Engineer: The target is a peptidase C39-like domain-containing protein from Enterobacterales. Its site is a mostly helical surface with a few loop residues.

The target sequence: MLIPSKQGDLDCLCGIYSLVNMSTWFYGDRIKPRPLFNYLLREYSEYWSLYKCLTQGIDIPEMDYLIKRLASKYPSQAPLRVTTPFRYKDGLTTQKILSACQVFLDTHTTSRRLILLGDQWHWSLVEHMDSEYLYFFDSHQQEKVSRTSYGLRGNKVRRLYSESVYFVEISPL

The starting design, a 63-residue minibinder: SGMTPADEKELAHLVETDPDARAIYEAFVNGDAEEVDKLGLALFKKDFDLAVRFATLLEKYQQ

Modelled complex:
């Protein structure tokens, strides 16, 4: 069992930690967490303000860039395939999004699958879902969250941002 | 804040003894984003591990 890197109270850096944890989940012991974290922060700093990162965290364009850099960093291994299935879609509901997420994670293939999920507070990795819960590989020590905690509107504990849902997989081929 | 007593001690020590850390700290508390970016990137080139650790301490400090 892989153990995610712990993040003390580093909410603004949780996106970068999530990418490190994602990499260790897919690639195992070949990933050195600290060098990878340093690499991603350095890549971030080439185009975006370190001050903004430390005070506000990272946003979708920044995450998109870092994912592209991460995917290209390991070209000799099974490459990461990343899609954003709910961007620019109409008629979305919380139930439709969560059902599609569960189908993605539950579809049996030779590939391994993970979901990177942003809410109003932080970025997290969904490892598994059932009918009641999302199960996280999370640097914040939250290991499961009820599906009913999510909503597209601001009246639920967790806001589900359709644009911040990334389907990630390694194709064996 | 998210700072432990050990974090507070380490931040204070770095600000007191390292001129690069002190300059970044002063720019950060003054909200001088351009100066933080400039000095921060310079520290990443000079001592990457220190830059990452200090950035982590500043993030905890502002909480």
């Amino acid at each position: 069992m892989l153990i995610p890197s712990k993040q003390g109270d580093l909410d603004c850096l949780c996106g970068i930690y999530s990418l490190v944890n994602m990499s260790t989940w897919f690639y195992g012991d070949r990933i050195k967490p600290r060098p990878l974290f340093n690499y991603l922060l350095r890549e971030y700093s080439e185009y975006w303000s370190l001050y903004k990162c430390l005070t506000q965290g990272i946003d979708i364009p920044e995450m998109d860039y870092l994912i592209k850099r991460l995917a290209s960093k390991y070209p000799s291994q099974a490459p990461l395939r990343v899609t954003t299935p709910f961007r620019y879609k109409d008629g979305l509901t919380t139930q439709k999004i969560l059902s599609a997420c569960q189908v993605f994670l539950d579809t049996h293939t030779t590939s391994r699958r993970l979901i990177l999920l942003g809410d109003q507070w932080h970025w997290s990795l969904v490892e598994h879902m059932d009918s009641e819960y999302l199960y996280f590989f999370d640097s914040h020590q939250q290991e499961k969250v009820s599906r009913t905690s999510y909503g597209l509107r601001g009246n639920k504990v967790r806001r589900l941002y359709s644009e911040s849902v990334y389907f990630v997989e390694i194709s064996p081929l | 804040s998210g700072m432990t007593p050990a974090d507070e001690k380490e931040l204070a020590h770095l600000v007191e003894t390292d001129p690069d850390a002190r300059a970044i700290y002063e720019a950060f508390v003054n909200g001088d984003a351009e100066e933080v970016d400039k000095l921060g990137l310079a520290l990443f080139k000079k001592d990457f591990d220190l830059a990452v650790r200090f950035a982590t301490l500043l993030e905890k400090y502002q909480q």

Analyst: Every structure and outcome here is predicted by a model, with no binding measured.

Engineer: What does D37R do? Binder D37, in helix 3, hydrogen-bonds to target S49 and the backbone of L50 and Y51.

Analyst: The predicted effect is negative, so the starting design remains the current lead. No reliable pose emerges. Arginine probably cannot accept the backbone hydrogen bonds as aspartate can.

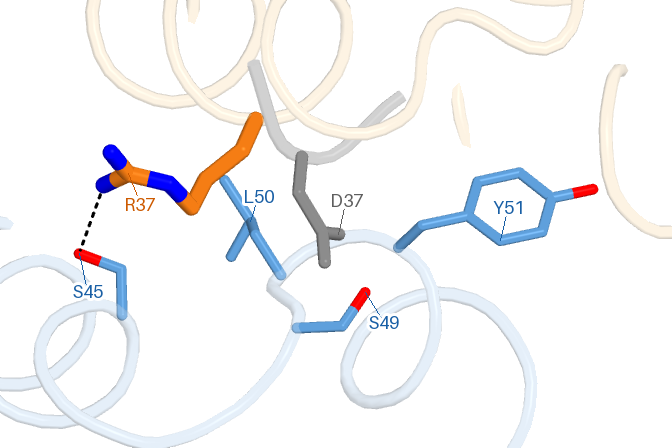
D37R beside target S49, L50 and Y51, with the old side chain gray, the new one orange and target residues blue. Dashes in these pictures mark polar contacts in a single prediction; a bond that most other predictions lack is treated as absent in the text.

Engineer: And K45E? That helix 3 lysine has no lasting contact with the target.

Analyst: Strongly positive in the prediction, and this candidate becomes the current lead. E45 grazes target N38 and R42, and binder F44 gains a backbone hydrogen bond to N38. Reversing the charge likely turns repulsion from R42 into attraction.

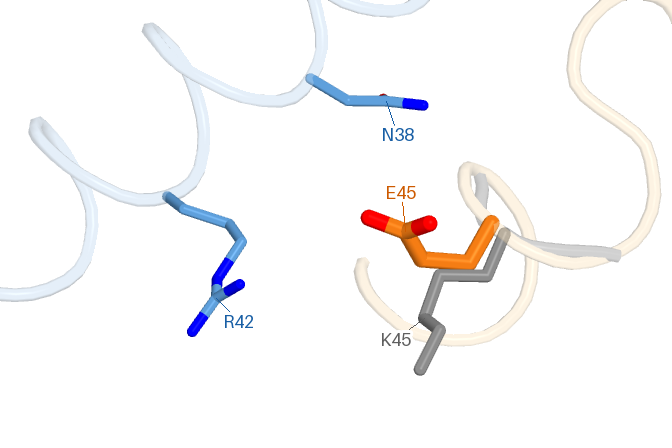
K45E near target N38 and R42, with the old binder overlaid on the new pose.

Engineer: What about D37N, replacing the aspartate that bonds to target S49, L50 and Y51?

Analyst: It has a large negative predicted effect. N37 bonds to the backbone of target S45 and L50, while binder F28 loses target L54 and T55, and binder A33 loses Y51. The altered bonding seems to shift the binder.

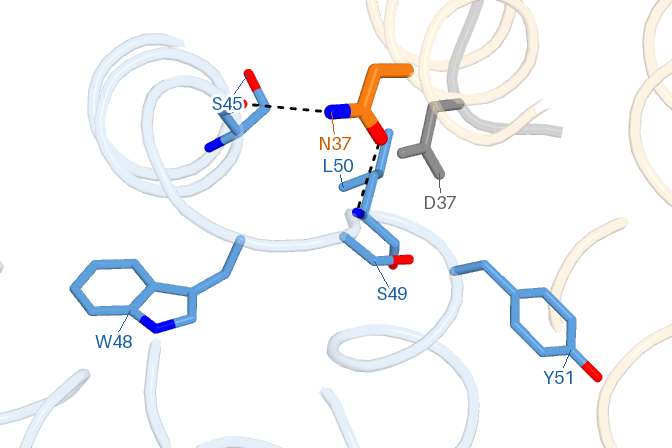
D37N with target S45, S49, L50 and Y51.

Engineer: F54L changes a helix 4 residue with no steady target contact. What follows?

Analyst: The predicted effect is positive, so the current lead now carries K45E+F54L. The leucine makes no steady contact either, leaving the gain unexplained.

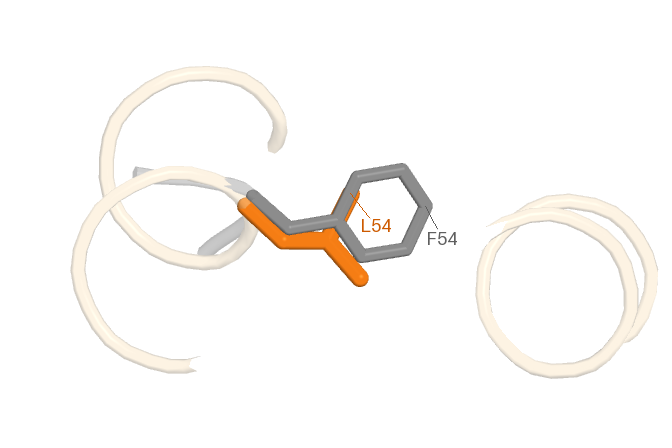
F54L, with no target residue near enough to show.

Engineer: How about F44S+F48L+E59F? Binder F44 rests against target F37 and L41, and F48 against R34, F37 and N38. Binder E59 bonds to target C12's backbone, near the like-charged D11.

Analyst: Together their predicted effect is strongly negative. S44 hydrogen-bonds to target N38, L48 keeps R34 and F37, and F59 touches L10, C12 and T55 without the backbone bond. Lost aromatic packing or that missing bond could be responsible, but the mutations cannot be separated.

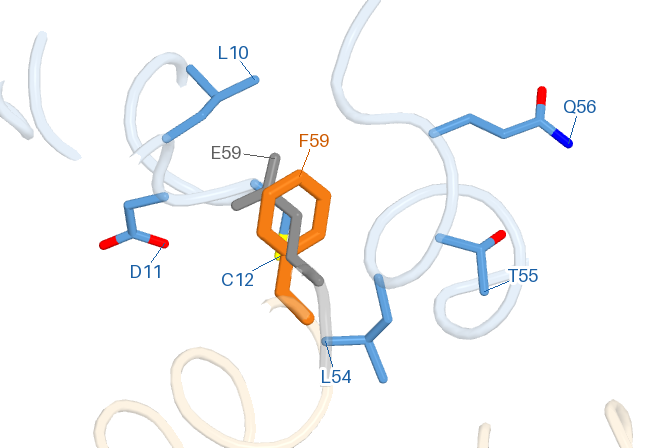
E59F among target L10, D11, C12 and T55.

Engineer: In the current lead, binder E45 forms a salt bridge with target R42. What does E45Y do?

Analyst: The prediction is sharply negative, with no dependable placement of the binder. Tyrosine lacks the charge that presumably secures R42.

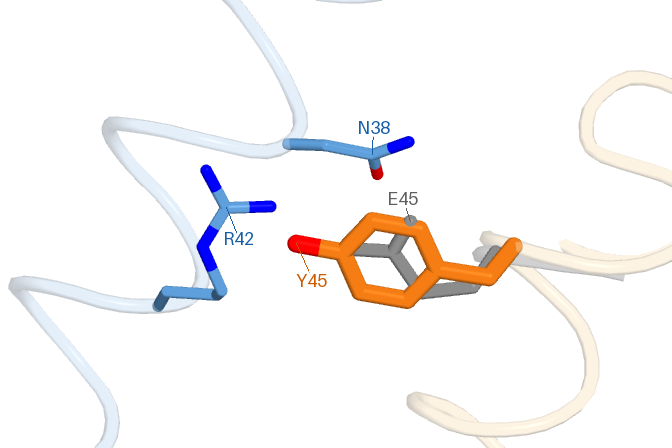
E45Y near target N38 and R42, overlaid on the earlier design's pose.

Engineer: And G40Y? This helix 3 glycine only brushes target L50.

Analyst: A large negative effect is predicted. Y40 reaches target L54, but binder F28 loses that residue, and binder L41 moves from target S45 to R42 and L50. The ring probably crowds a closely fitting spot.

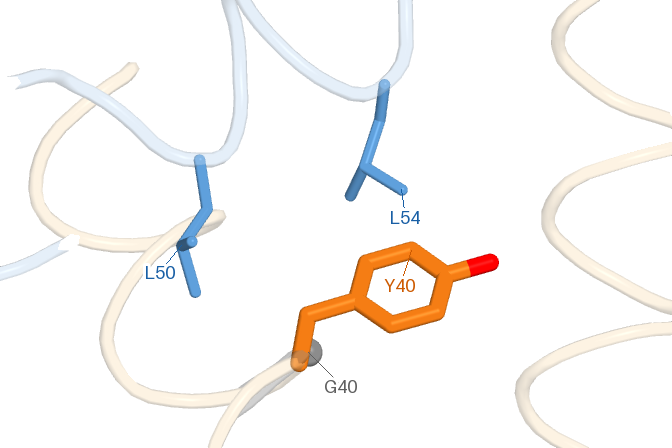
G40Y with target L50 and L54.

Engineer: What of F48H, where the helix 4 phenylalanine lies against target R34, F37 and N38?

Analyst: Its predicted effect is negative. H48 keeps target R34 and F37 and adds a hydrogen bond to Y17, but loses N38. The larger, nonpolar ring apparently suits this patch better.

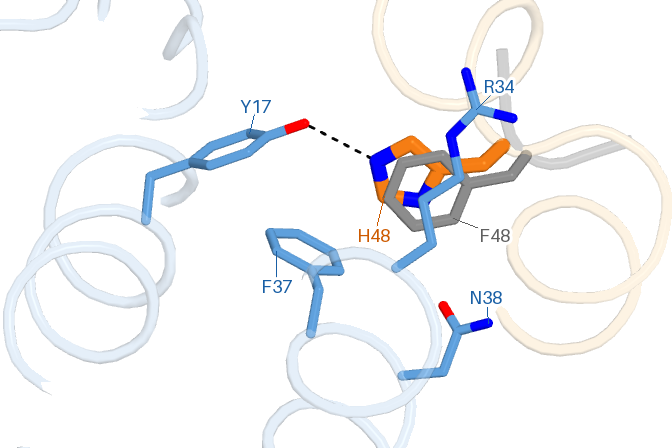
F48H among target Y17, R34, F37 and N38.

Engineer: Binder A33, in helix 3, touches target Y51. How does A33W fare?

Analyst: It comes out strongly negative in the model. W33 still meets target Y51, but binder V36 loses it, and binder F28 loses target L54 and T55. The bulk likely pries these neighbors away.

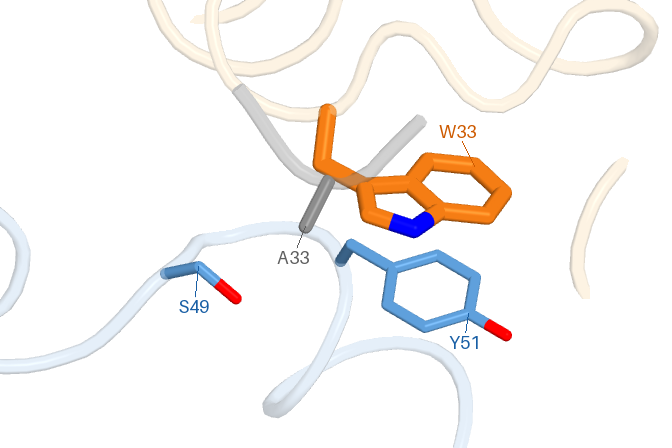
A33W beside target S49 and Y51.

Engineer: Consider D37M+F48A+T56Y. Binder D37 bonds to target S49, L50 and Y51, F48 covers R34, F37 and N38, and T56 skims D9 and L10.

Analyst: The predicted effect is heavily negative, and the pose is uncertain. Removing hydrogen bonds and an aromatic ring together plausibly costs too much, though no single mutation can be blamed.

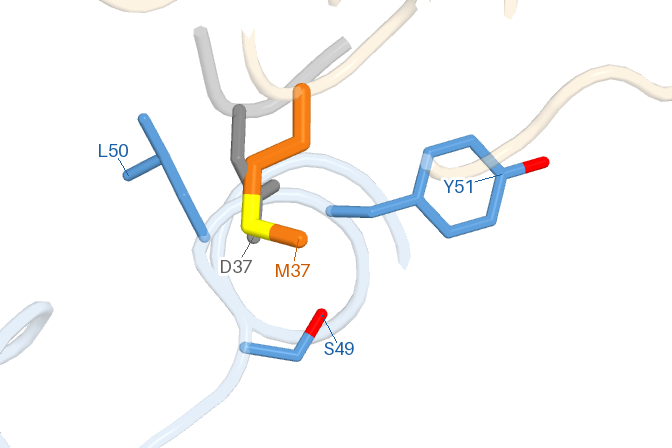
D37M beside target S49, L50 and Y51.

Engineer: And D37W+E45Y+E59R? Besides D37's hydrogen bonds, this involves the salt bridge to target R42 and the bond to target C12's backbone.

Analyst: Strongly negative as predicted, with no trustworthy pose. E45Y alone is already very unfavorable, so this says little about the other mutations.

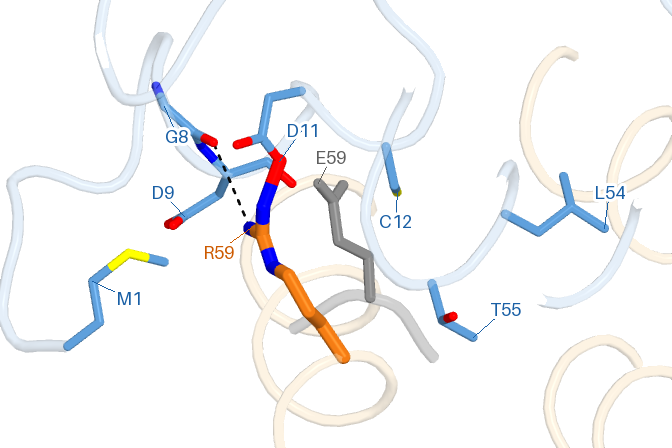
E59R near target D9, D11, C12 and T55.

Engineer: What about F44Y? This helix 3 residue presses on target F37 and L41, and its backbone bonds to N38.

Analyst: The model gives a large negative effect. Y44 keeps both packing partners but loses the bond to target N38. The hydroxyl may fit poorly in these nonpolar surroundings and nudge the helix.

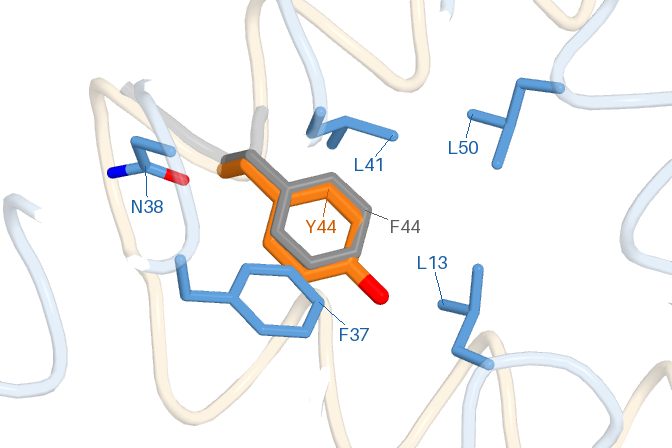
F44Y among target L13, F37, N38 and L41.

Engineer: E45K puts lysine back in place of the glutamate paired with target R42. What happens?

Analyst: The predicted effect is strongly negative. K45 finds no stable partner, binder F44 loses its bond to target N38, and binder L41 leaves target S45. That fits a preference for negative charge facing R42.

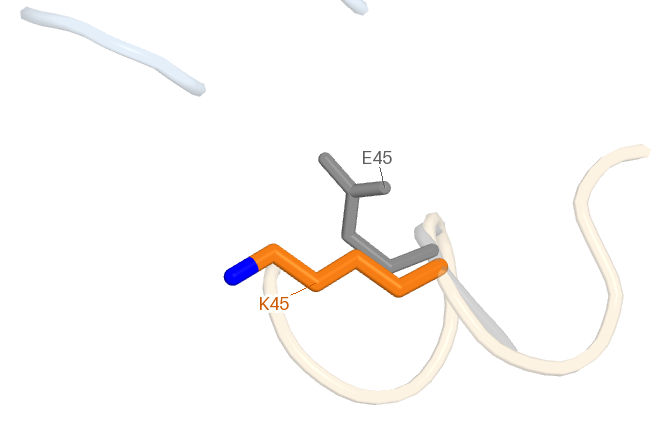
E45K, with the old binder overlaid on the new pose and no target residue near enough to show.

Engineer: How about D37L+F44Y+Q62S? Binder D37 holds target S49, L50 and Y51, F44 meets F37, N38 and L41, and Q62 in helix 4 touches T55.

Analyst: This candidate's predicted effect is very negative, and its contacts cannot be read reliably. F44Y is costly by itself, so the share of Q62S is unknown.

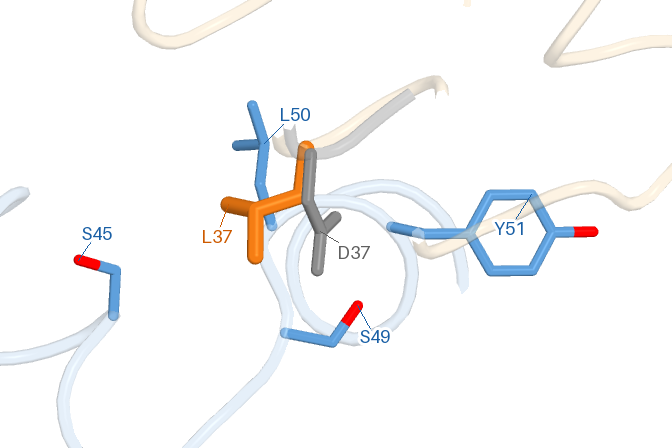
D37L near target S45, S49, L50 and Y51, overlaid on the earlier design's pose.

Engineer: And D37L alone, at that same contact with target S49, L50 and Y51?

Analyst: Again the prediction is strongly negative, without a settled pose. Leucine's side chain cannot hydrogen-bond, which probably leaves the target backbone there unsatisfied.

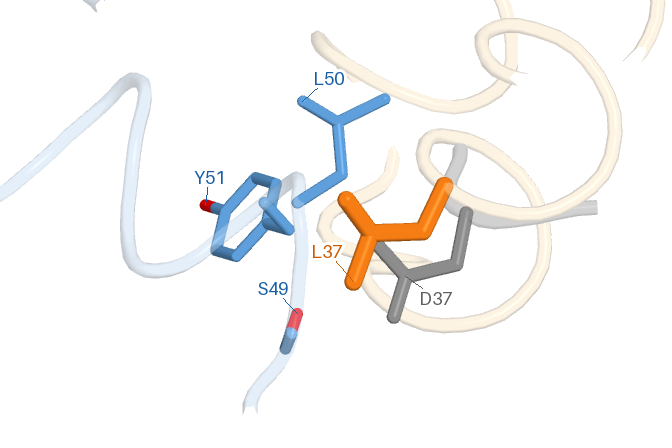
D37L beside target S49, L50 and Y51, overlaid on the earlier design's pose.

Engineer: What does D37T+Y61L+Q62A do? Binder D37 has those same bonds, Y61 in helix 4 has no regular partner, and Q62 touches target T55.

Analyst: The predicted effect is positive, making this the current lead. T37 keeps the packing and backbone bond with target L50, A62 still touches T55, and L61 makes no steady contact. Binder V36 gains target L50, and binder L41 trades target S45 for R42. Threonine may preserve enough polar contact while letting its neighbors settle, but any of these mutations could supply the gain.

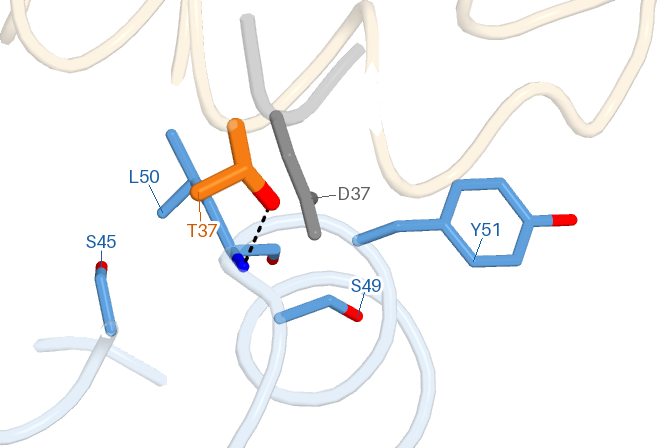
D37T with target S45, S49, L50 and Y51.

Engineer: Which candidate ranks best overall?

Analyst: The one carrying D37T+K45E+F54L+Y61L+Q62A. It ranks far above the start, with a confidently predicted interface.

Its sequence: SGMTPADEKELAHLVETDPDARAIYEAFVNGDAEEVTKLGLALFEKDFDLAVRLATLLEKLAQ

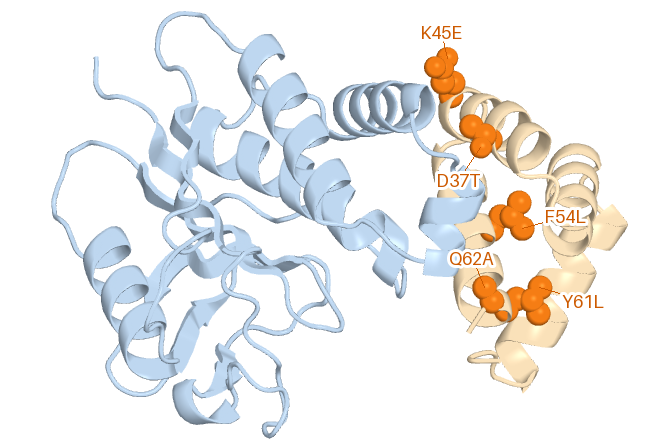
The final complex, with the target pale blue, the binder pale orange and side chains that differ from the start as orange spheres.

Engineer: So what does this target want from a binder?

Analyst: The predictions favor nonpolar packing flanked by acidic residues. Phenylalanines at binder 44 and 48 surround target F37, while binder E45 and D49 pair with target R42 and R34. Binder F28, A33 and V36 gather around target Y51, and binder E59 bonds to the backbone of target D11 and C12, though F28, V36, D49 and E59 are never varied alone. Position 37 suits a short hydrogen-bonding side chain facing target L50: aspartate, or threonine alongside its companion mutations, but not asparagine.

They disfavor arginine or leucine at 37, bulky rings at 33 and 40, tyrosine at 44, histidine at 48, and giving up the negative charge at 45.